Mutating a nanobody against a Deinococcus HARE-type helix-turn-helix protein

The target is an HTH HARE-type domain-containing protein from Deinococcus, or possibly one domain of it. Its binding site is mostly helical, with a short stretch of loop. All structures and binding outcomes here are computed predictions, not laboratory measurements.

Target sequence: MKHAWQYVLKAAKTLHAQGQATFSPQQIVEVALGLGWAGKPQTVQHHVCNQMRADISNAPYPYLDYLGSATYRLNEEGKRAAEGL

Starting nanobody: QVQLVETGGGLVQPGGSLKLSCAASGSVSSIIIMGWYRQAPGKQRELVATMLSTGLTHSEDSVKGRFTISRDNAKNTVYLQMNSLKPEDTAVYYCNAYVLRRGYSSYWGQGTQVTVSS

Predicted structure:
């Protein structure tokens, strides 16, 4: 597991296993660091807030729904992609 | 600033157990993650186990079921209980802490040697 989007999905899966269906970017960053993300923490945050938002045009990894107020969840494509991790 | 001191390493036979400790000092209230990494000669440092300040833990598959991370919040100390040790667990074990204040910073201990040999 090498890419930031993979760490975001696994972090979301981890939070879901703890009973948490929604999450903030900081929660994802902290779990990703705990999973061994070796790059900049800001890279993970940028993925959550930008590159992985399904509501942003041309998002390359549209696996997250933004629910407002810094709140996100895995969408159905994100759940399927997370199963392969 | 955070200082980390590892203790508990040593020589042990295969199948044996060790318990490592990592005591954190300094600006410890801002620590968000503590964890253990290891580095064998000629290899890259690899993650072993982590604990978030929320209590959430993660262990790598190679040690899952054999190693357990725990903490004593009163002492700002995390532990690594290492059971069923194998020769491939031989490495220098490093404590790591992530701190969030104005940004993210990480700190490393000096390491403690674990040797698993007959």
């Amino acid at each position: 597991m090498k890419h930031a989007w993979q760490y975001v999905l696994k972090a979301a899966k981890t939070l879901h296993a703890q009973g948490q269906a929604t999450f903030s970017p900081q929660q994802i960053v902290e779990v990703a660091l705990g999973l061994g993300w070796a790059g900049k923490p800001q890279t993970v945050q940028h993925h959550v807030c930008n590159q992985m938002r399904a509501d942003i045009s041309n998002a390359p990894y549209p696996y997250l729904d933004y629910l407002g107020s810094a709140t996100y969840r895995l969408n159905e494509e994100g759940k399927r992609a997370a199963e392969g991790l | 600033q955070v200082q980390l001191v590892e203790t508990g390493g040593g020589l042990v036979q295969p199948g044996g157990s060790l318990k490592l400790s990592c005591a954190a000092s300094g600006s410890v209230s801002s620590i968000i993650i503590m964890g253990w990494y290891r580095q064998a000669p000629g290899k890259q440092r690899e993650l072993v186990a982590t604990m978030l300040s929320t209590g959430l833990t993660h262990s790598e598959d190679s040690v899952k079921g054999r190693f357990t991370i725990s903490r004593d919040n009163a002492k700002n100390t995390v532990y690594l209980q290492m059971n069923s040790l194998k020769p491939e667990d031989t490495a220098v074990y490093y404590c790591n802490a992530y701190v969030l204040r104005r940004g993210y910073s990480s700190y490393w201990g000096q390491g403690t040697q674990v040797t698993v040999s007959s």

Numbering runs sequentially along each chain, with no antibody scheme. The site takes in the target's helix from Q26 to L35, loop residues G36 and W37, and helical residues T14, L15, Q18, P41 and Q42. Each mutant is made from the running best, initially the starting nanobody, and compared with it.

Binder I33, in CDR1, rests against target E30 and L33. Would I33→V hurt how this binder sticks to the target? No, it is predicted to help, and this mutant becomes the running best. Valine keeps the contact with E30 but draws back from target L33. A smaller branched side chain may fit more comfortably, though the contacts alone do not explain the gain.

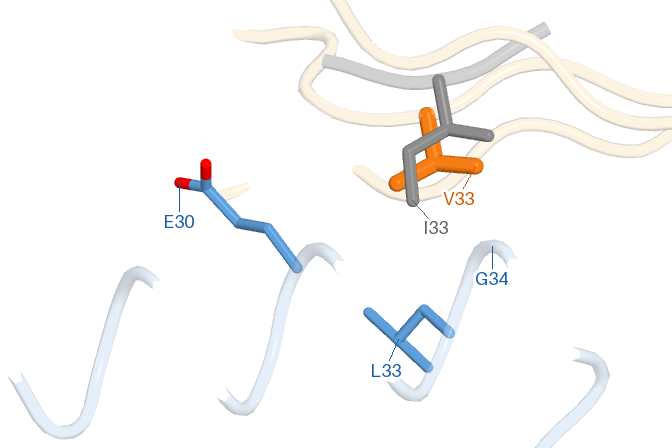
I33→V beside target E30, L33 and G34, with the old side chain gray, the new one orange and target residues blue. Only one of the repeated predictions is pictured each time, with dashes for its possible hydrogen bonds; the text follows the consensus of the predictions, so the two can differ.

In CDR3, binder Y104 lies against target V29, P41 and Q42. What is your best estimate: does Y104→L strengthen, weaken or preserve binding? It weakens it greatly, by this estimate. No reliable bound arrangement emerges, suggesting that leucine by itself cannot replace the broad ring on this patch.

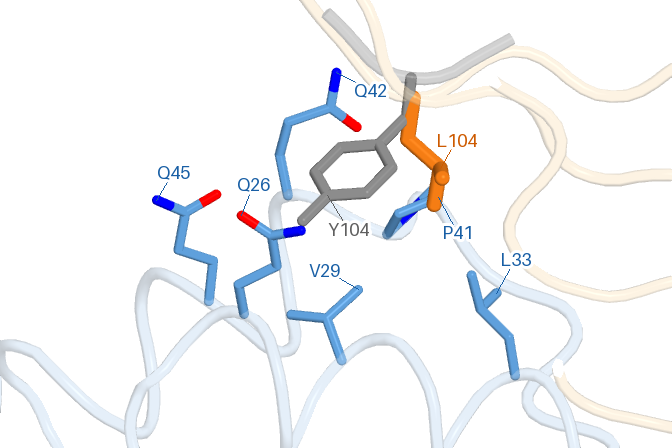
Y104→L, laid onto the earlier pose, near target V29, P41 and Q42.

Binder L100, also in CDR3, touches target Q26. What do you predict L100→Y does to complex formation? It is predicted to leave it about the same, so leucine stays. Tyrosine meets the same glutamine, and its extra bulk apparently finds nothing more to hold.

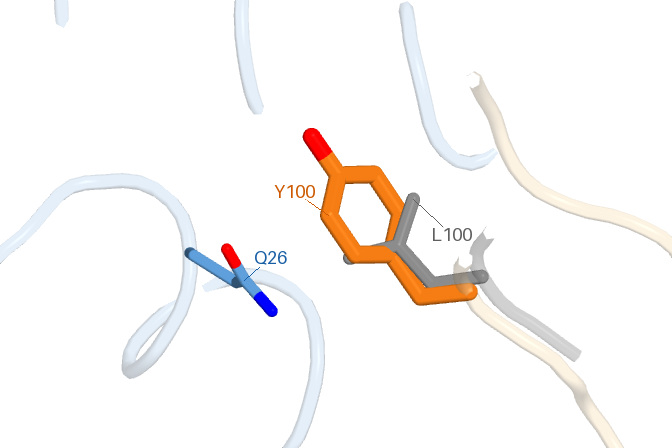
L100→Y beside target Q26.

Binder I32, in CDR1, contacts target E30, while Y104 covers target V29, P41 and Q42. Do I32→E and Y104→D together weaken or strengthen the binder's grip? They weaken it sharply in the prediction, which cannot place the binder with confidence. Repulsion from E30 and a charge on the largely nonpolar valine and proline patch are both plausible causes, but this mutant cannot separate them.

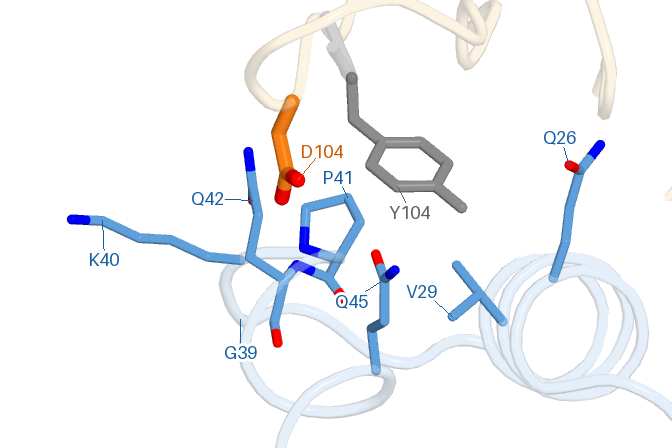
Y104→D, superimposed on the earlier pose, near target V29, P41 and Q42.

Binder V33 touches target E30, and binder Y98, in CDR3, leans on target L33 and P41. Does combining V33→L with Y98→D favour binding or disfavour it? It strongly disfavours predicted binding, and no dependable complex is found. Leucine may crowd its position, or aspartate may suit the nonpolar surface under Y98 poorly, or both.

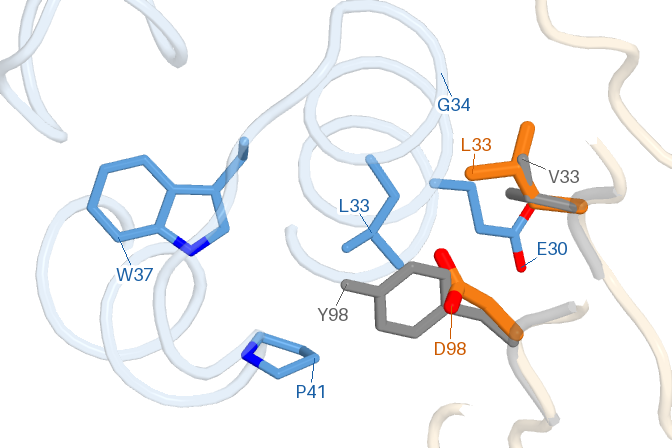
V33→L and Y98→D, laid onto the earlier pose, near target E30, L33, W37 and P41.

Binder Y104 still sits on target V29, P41 and Q42. Would Y104→T hurt how the binder sticks? Yes, it is predicted to hurt badly, leaving the binder's placement uncertain. Threonine retains a hydroxyl group, but is probably too short to cover the surface that the ring spans.

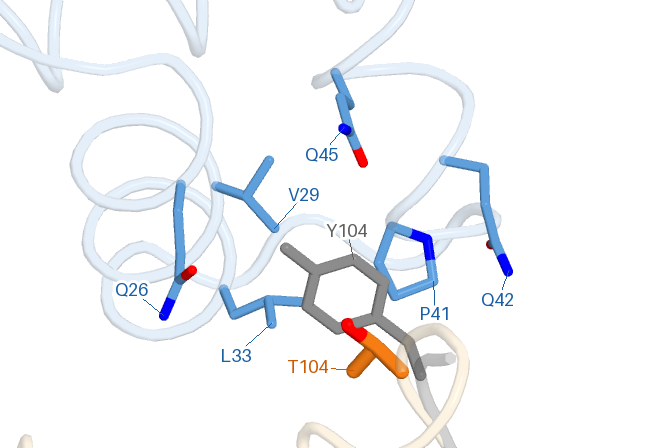
Y104→T, overlaid on the earlier pose, beside target V29, P41 and Q42.

In CDR2, binder L52 nestles against target E30 and V31. Would you estimate that L52→P strengthens, weakens or preserves binding? It weakens it greatly, by this estimate. Proline only grazes target E30 and G34, and a new hydrogen bond from binder S53 to E30 does not compensate. The lost packing is a likely cause, and proline may also strain the loop.

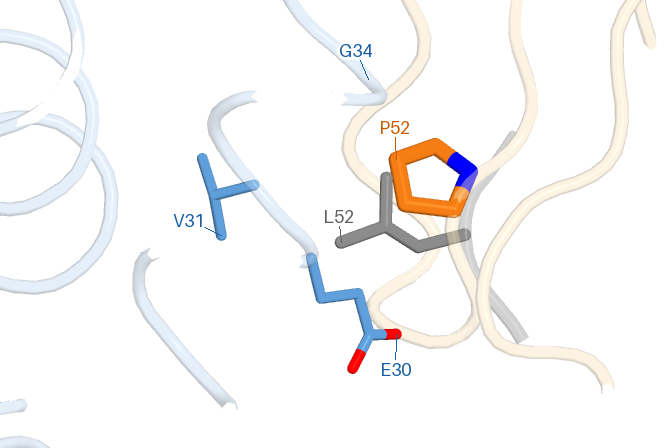
L52→P beside target E30, V31 and G34.

Y104→R puts a long, positive side chain where the binder's ring meets target V29, P41 and Q42. What outcome do you predict for complex formation? It is predicted to be heavily disfavoured, with no trustworthy bound structure. A flexible, charged residue seems a poor substitute on this uncharged patch.

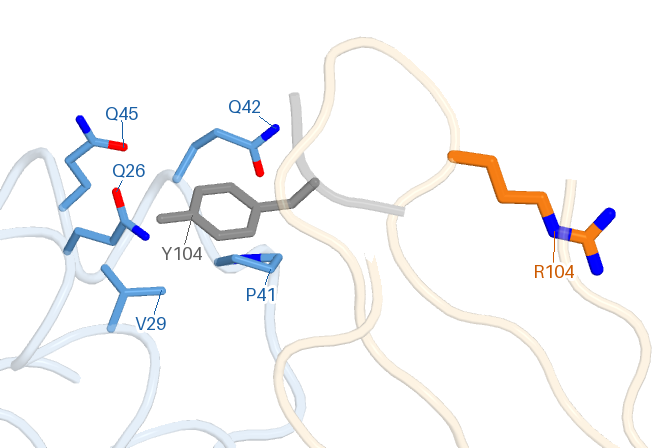
Y104→R, laid onto the earlier pose, near target V29, P41 and Q42.

Binder L56, in CDR2, touches target Q18, and Y104 contacts target V29, P41 and Q42. Does L56→Y with Y104→R weaken or strengthen the grip? It weakens the modelled grip severely, and the binder has no well-defined position. The arginine alone is already very damaging, so little can be learned about tyrosine at 56 except that it provides no rescue.

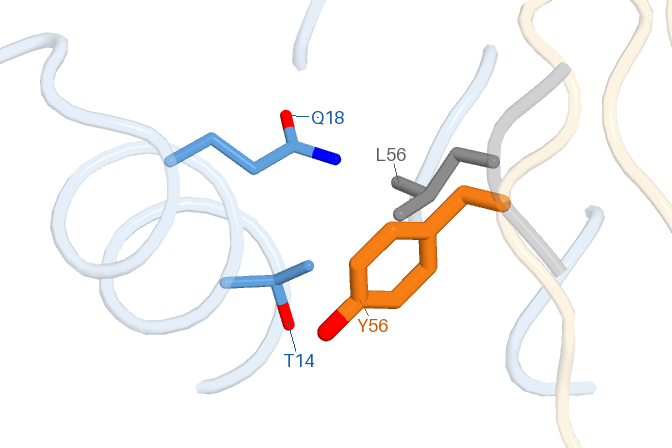
L56→Y beside target T14 and Q18.

Binder H58, in CDR2, rests on target L35, and binder V33 on target E30. Do V33→L and H58→R together favour binding or disfavour it? They are predicted to disfavour it strongly, with no convincing complex to inspect. Crowding at binder position 33 or a charge beside the target's leucine could be responsible, but neither mutation is tested alone.

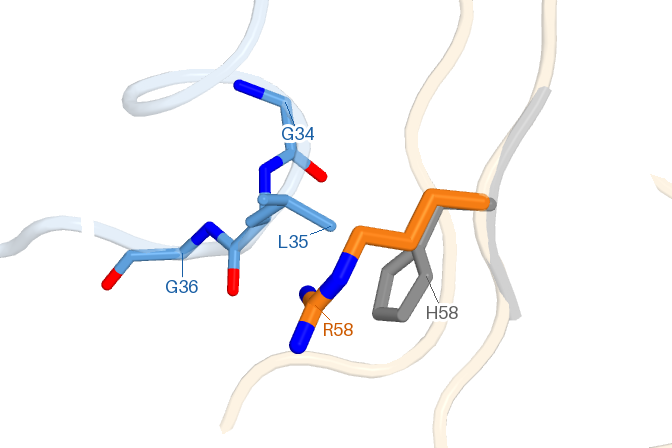
H58→R, superimposed on the earlier pose, near target G34, L35 and G36.

Binder I32 lies against target E30, and Y104 against target V29, P41 and Q42. Would I32→K with Y104→L hurt how the binder sticks? No, the prediction shows no real effect, and the running best is unchanged. K32 contacts E30, L104 keeps only P41, and binder L100 loses target Q26. Because Y104→L alone does so poorly, the lysine appears to compensate. Attraction to the negative E30 is a reasonable guess, although no salt bridge is seen.

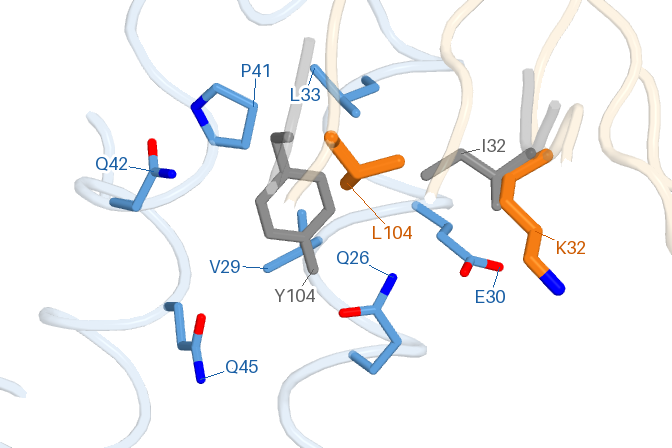
I32→K and Y104→L near target Q26, V29, E30 and P41.

Binder L52 contacts target E30 and V31. By your best estimate, does L52→Y strengthen, weaken or preserve binding? It weakens it, by this estimate. Tyrosine retains those neighbours, reaches target G34 and hydrogen bonds to the backbone of V31. These added contacts do not explain the decline, though the ring may be too bulky to seat well.

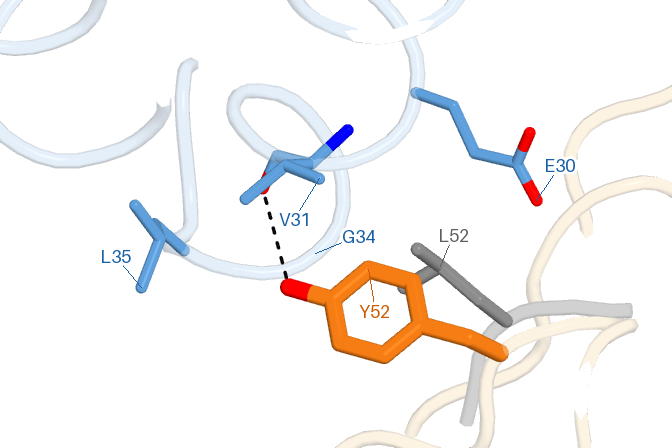
L52→Y beside target E30, V31, G34 and L35.

The ring of binder Y98 leans on target L33 and P41. What do you predict for complex formation with Y98→D alone? It is predicted to be strongly disfavoured, and the binder cannot be placed reliably. A short, charged side chain probably leaves this nonpolar surface uncovered. This mutation would suffice to account for the earlier loss when paired with V33→L.

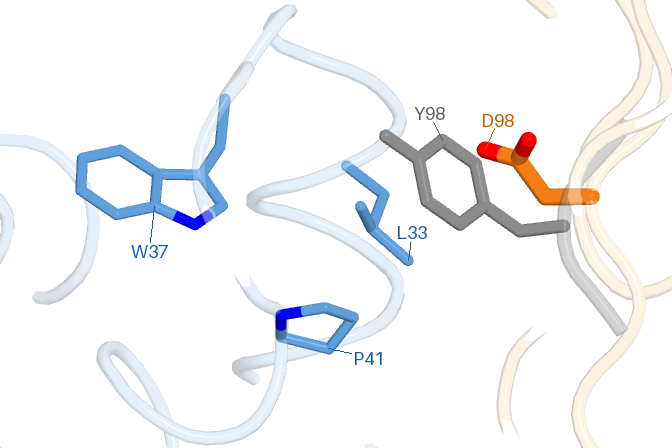
Y98→D near target L33, W37 and P41.

L52→F places a ring without a hydroxyl where the binder's leucine meets target E30 and V31. Does it favour binding or disfavour it? It disfavours it, in the prediction. Phenylalanine adds contact with target G34 and binder S53 gains hydrogen bonding to E30, but binder I32 loses touch with E30. Since both aromatic replacements fall behind leucine, size or shape is a likelier problem than the hydroxyl.

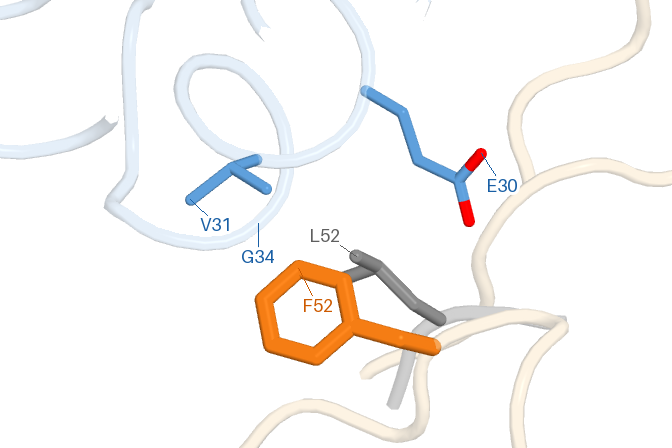
L52→F beside target E30, V31 and G34.

Binder L56 touches target Q18, while Y104 spans target V29, P41 and Q42. Would you say L56→A with Y104→W weakens or strengthens the grip? It weakens the predicted grip. Alanine hardly reaches Q18, whereas tryptophan lies on target V29, L33 and P41. The loss is milder than with the lone nonaromatic replacements at 104, hinting that a ring suits that position, but the cost cannot be assigned to either mutation.

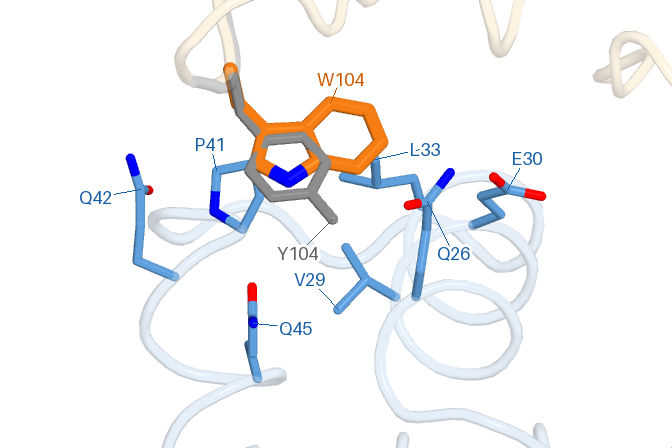
Y104→W near target V29, L33 and P41.

Binder I32 meets target E30, and L56 meets target Q18. Would I32→V with L56→I hurt how the binder sticks? No, the pair is expected to help, and this mutant becomes the running best. V32 and I56 keep the same partners, so the contacts leave the gain unexplained. A subtle improvement in shape is possible, from either mutation or both.

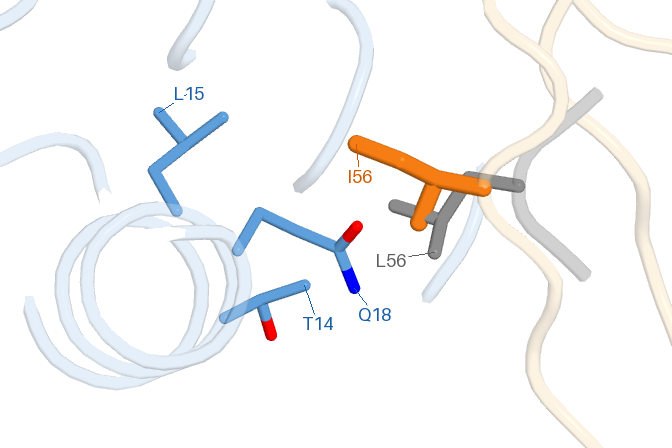
L56→I beside target T14, L15 and Q18.

Binder V33 now only brushes target E30, L33 and G34, and L100 rests on target Q26. Do you estimate that V33→G with L100→S strengthens, weakens or preserves binding? It weakens it greatly, by this estimate. Glycine makes no consistent contact, serine scarcely reaches Q26, and binder L52 loses its packing against E30. Shrinking both side chains probably removes supporting surface and may loosen the loops, though their separate effects are unknown.

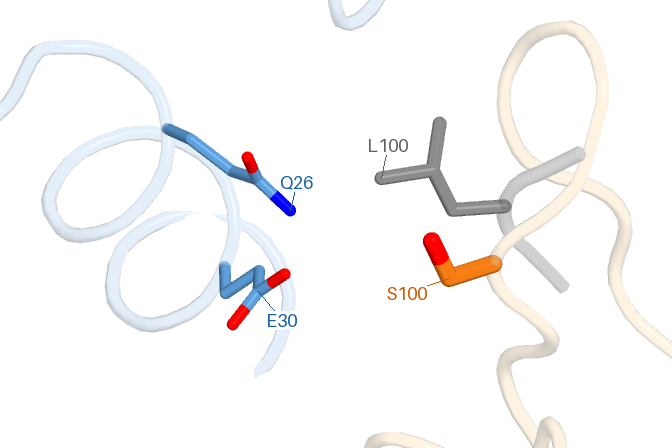
L100→S near target Q26 and E30.

The best design overall carries I32→V, I33→V and L56→I. It is predicted to bind far better than the starting nanobody, with a confidently modelled interface.

Final sequence: QVQLVETGGGLVQPGGSLKLSCAASGSVSSIVVMGWYRQAPGKQRELVATMLSTGITHSEDSVKGRFTISRDNAKNTVYLQMNSLKPEDTAVYYCNAYVLRRGYSSYWGQGTQVTVSS

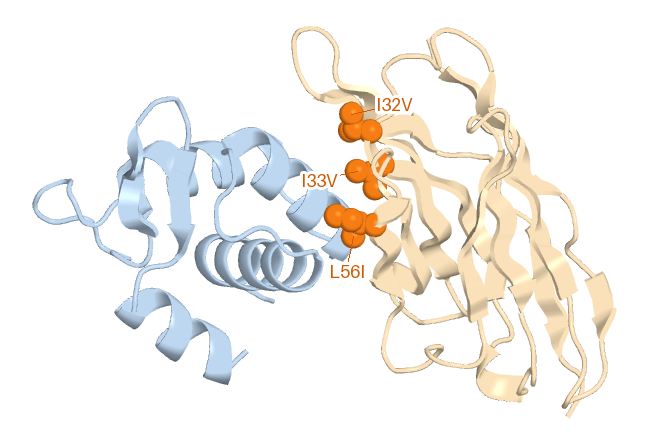
The whole final complex, with the target pale blue, the binder pale orange and the side chains that differ from the start as orange spheres.

The predictions favour a binder that covers the target's helix from Q26 to L35 with compact aliphatic side chains and a few well-placed rings. In CDR3, they favour tyrosine at 98, against target L33, and at 104, against target V29, L33 and P41. Position 100, over target Q26, accepts leucine or tyrosine. Around target E30 and V31, they favour valines at binder positions 32 and 33 and leucine at 52, with isoleucine at 56 reaching target Q18. V32 and I56 are supported only as a pair, and lysine at 32 looks useful in the one setting tried.

Binder T50 hydrogen bonds to the backbone of target G34, while H58 and framework L47 cover target L35. These contacts complete the modelled interface, although no mutant isolates their value.

The predictions argue against aspartate at 98, proline or an aromatic ring at 52, and removing the ring at 104 without compensation elsewhere. They also disfavour acids at both 32 and 104, leucine at 33 with arginine at 58, and cutting back 33 and 100 together. On this target, small adjustments of shape fare better in the predictions than added bulk or extra hydrogen bonds.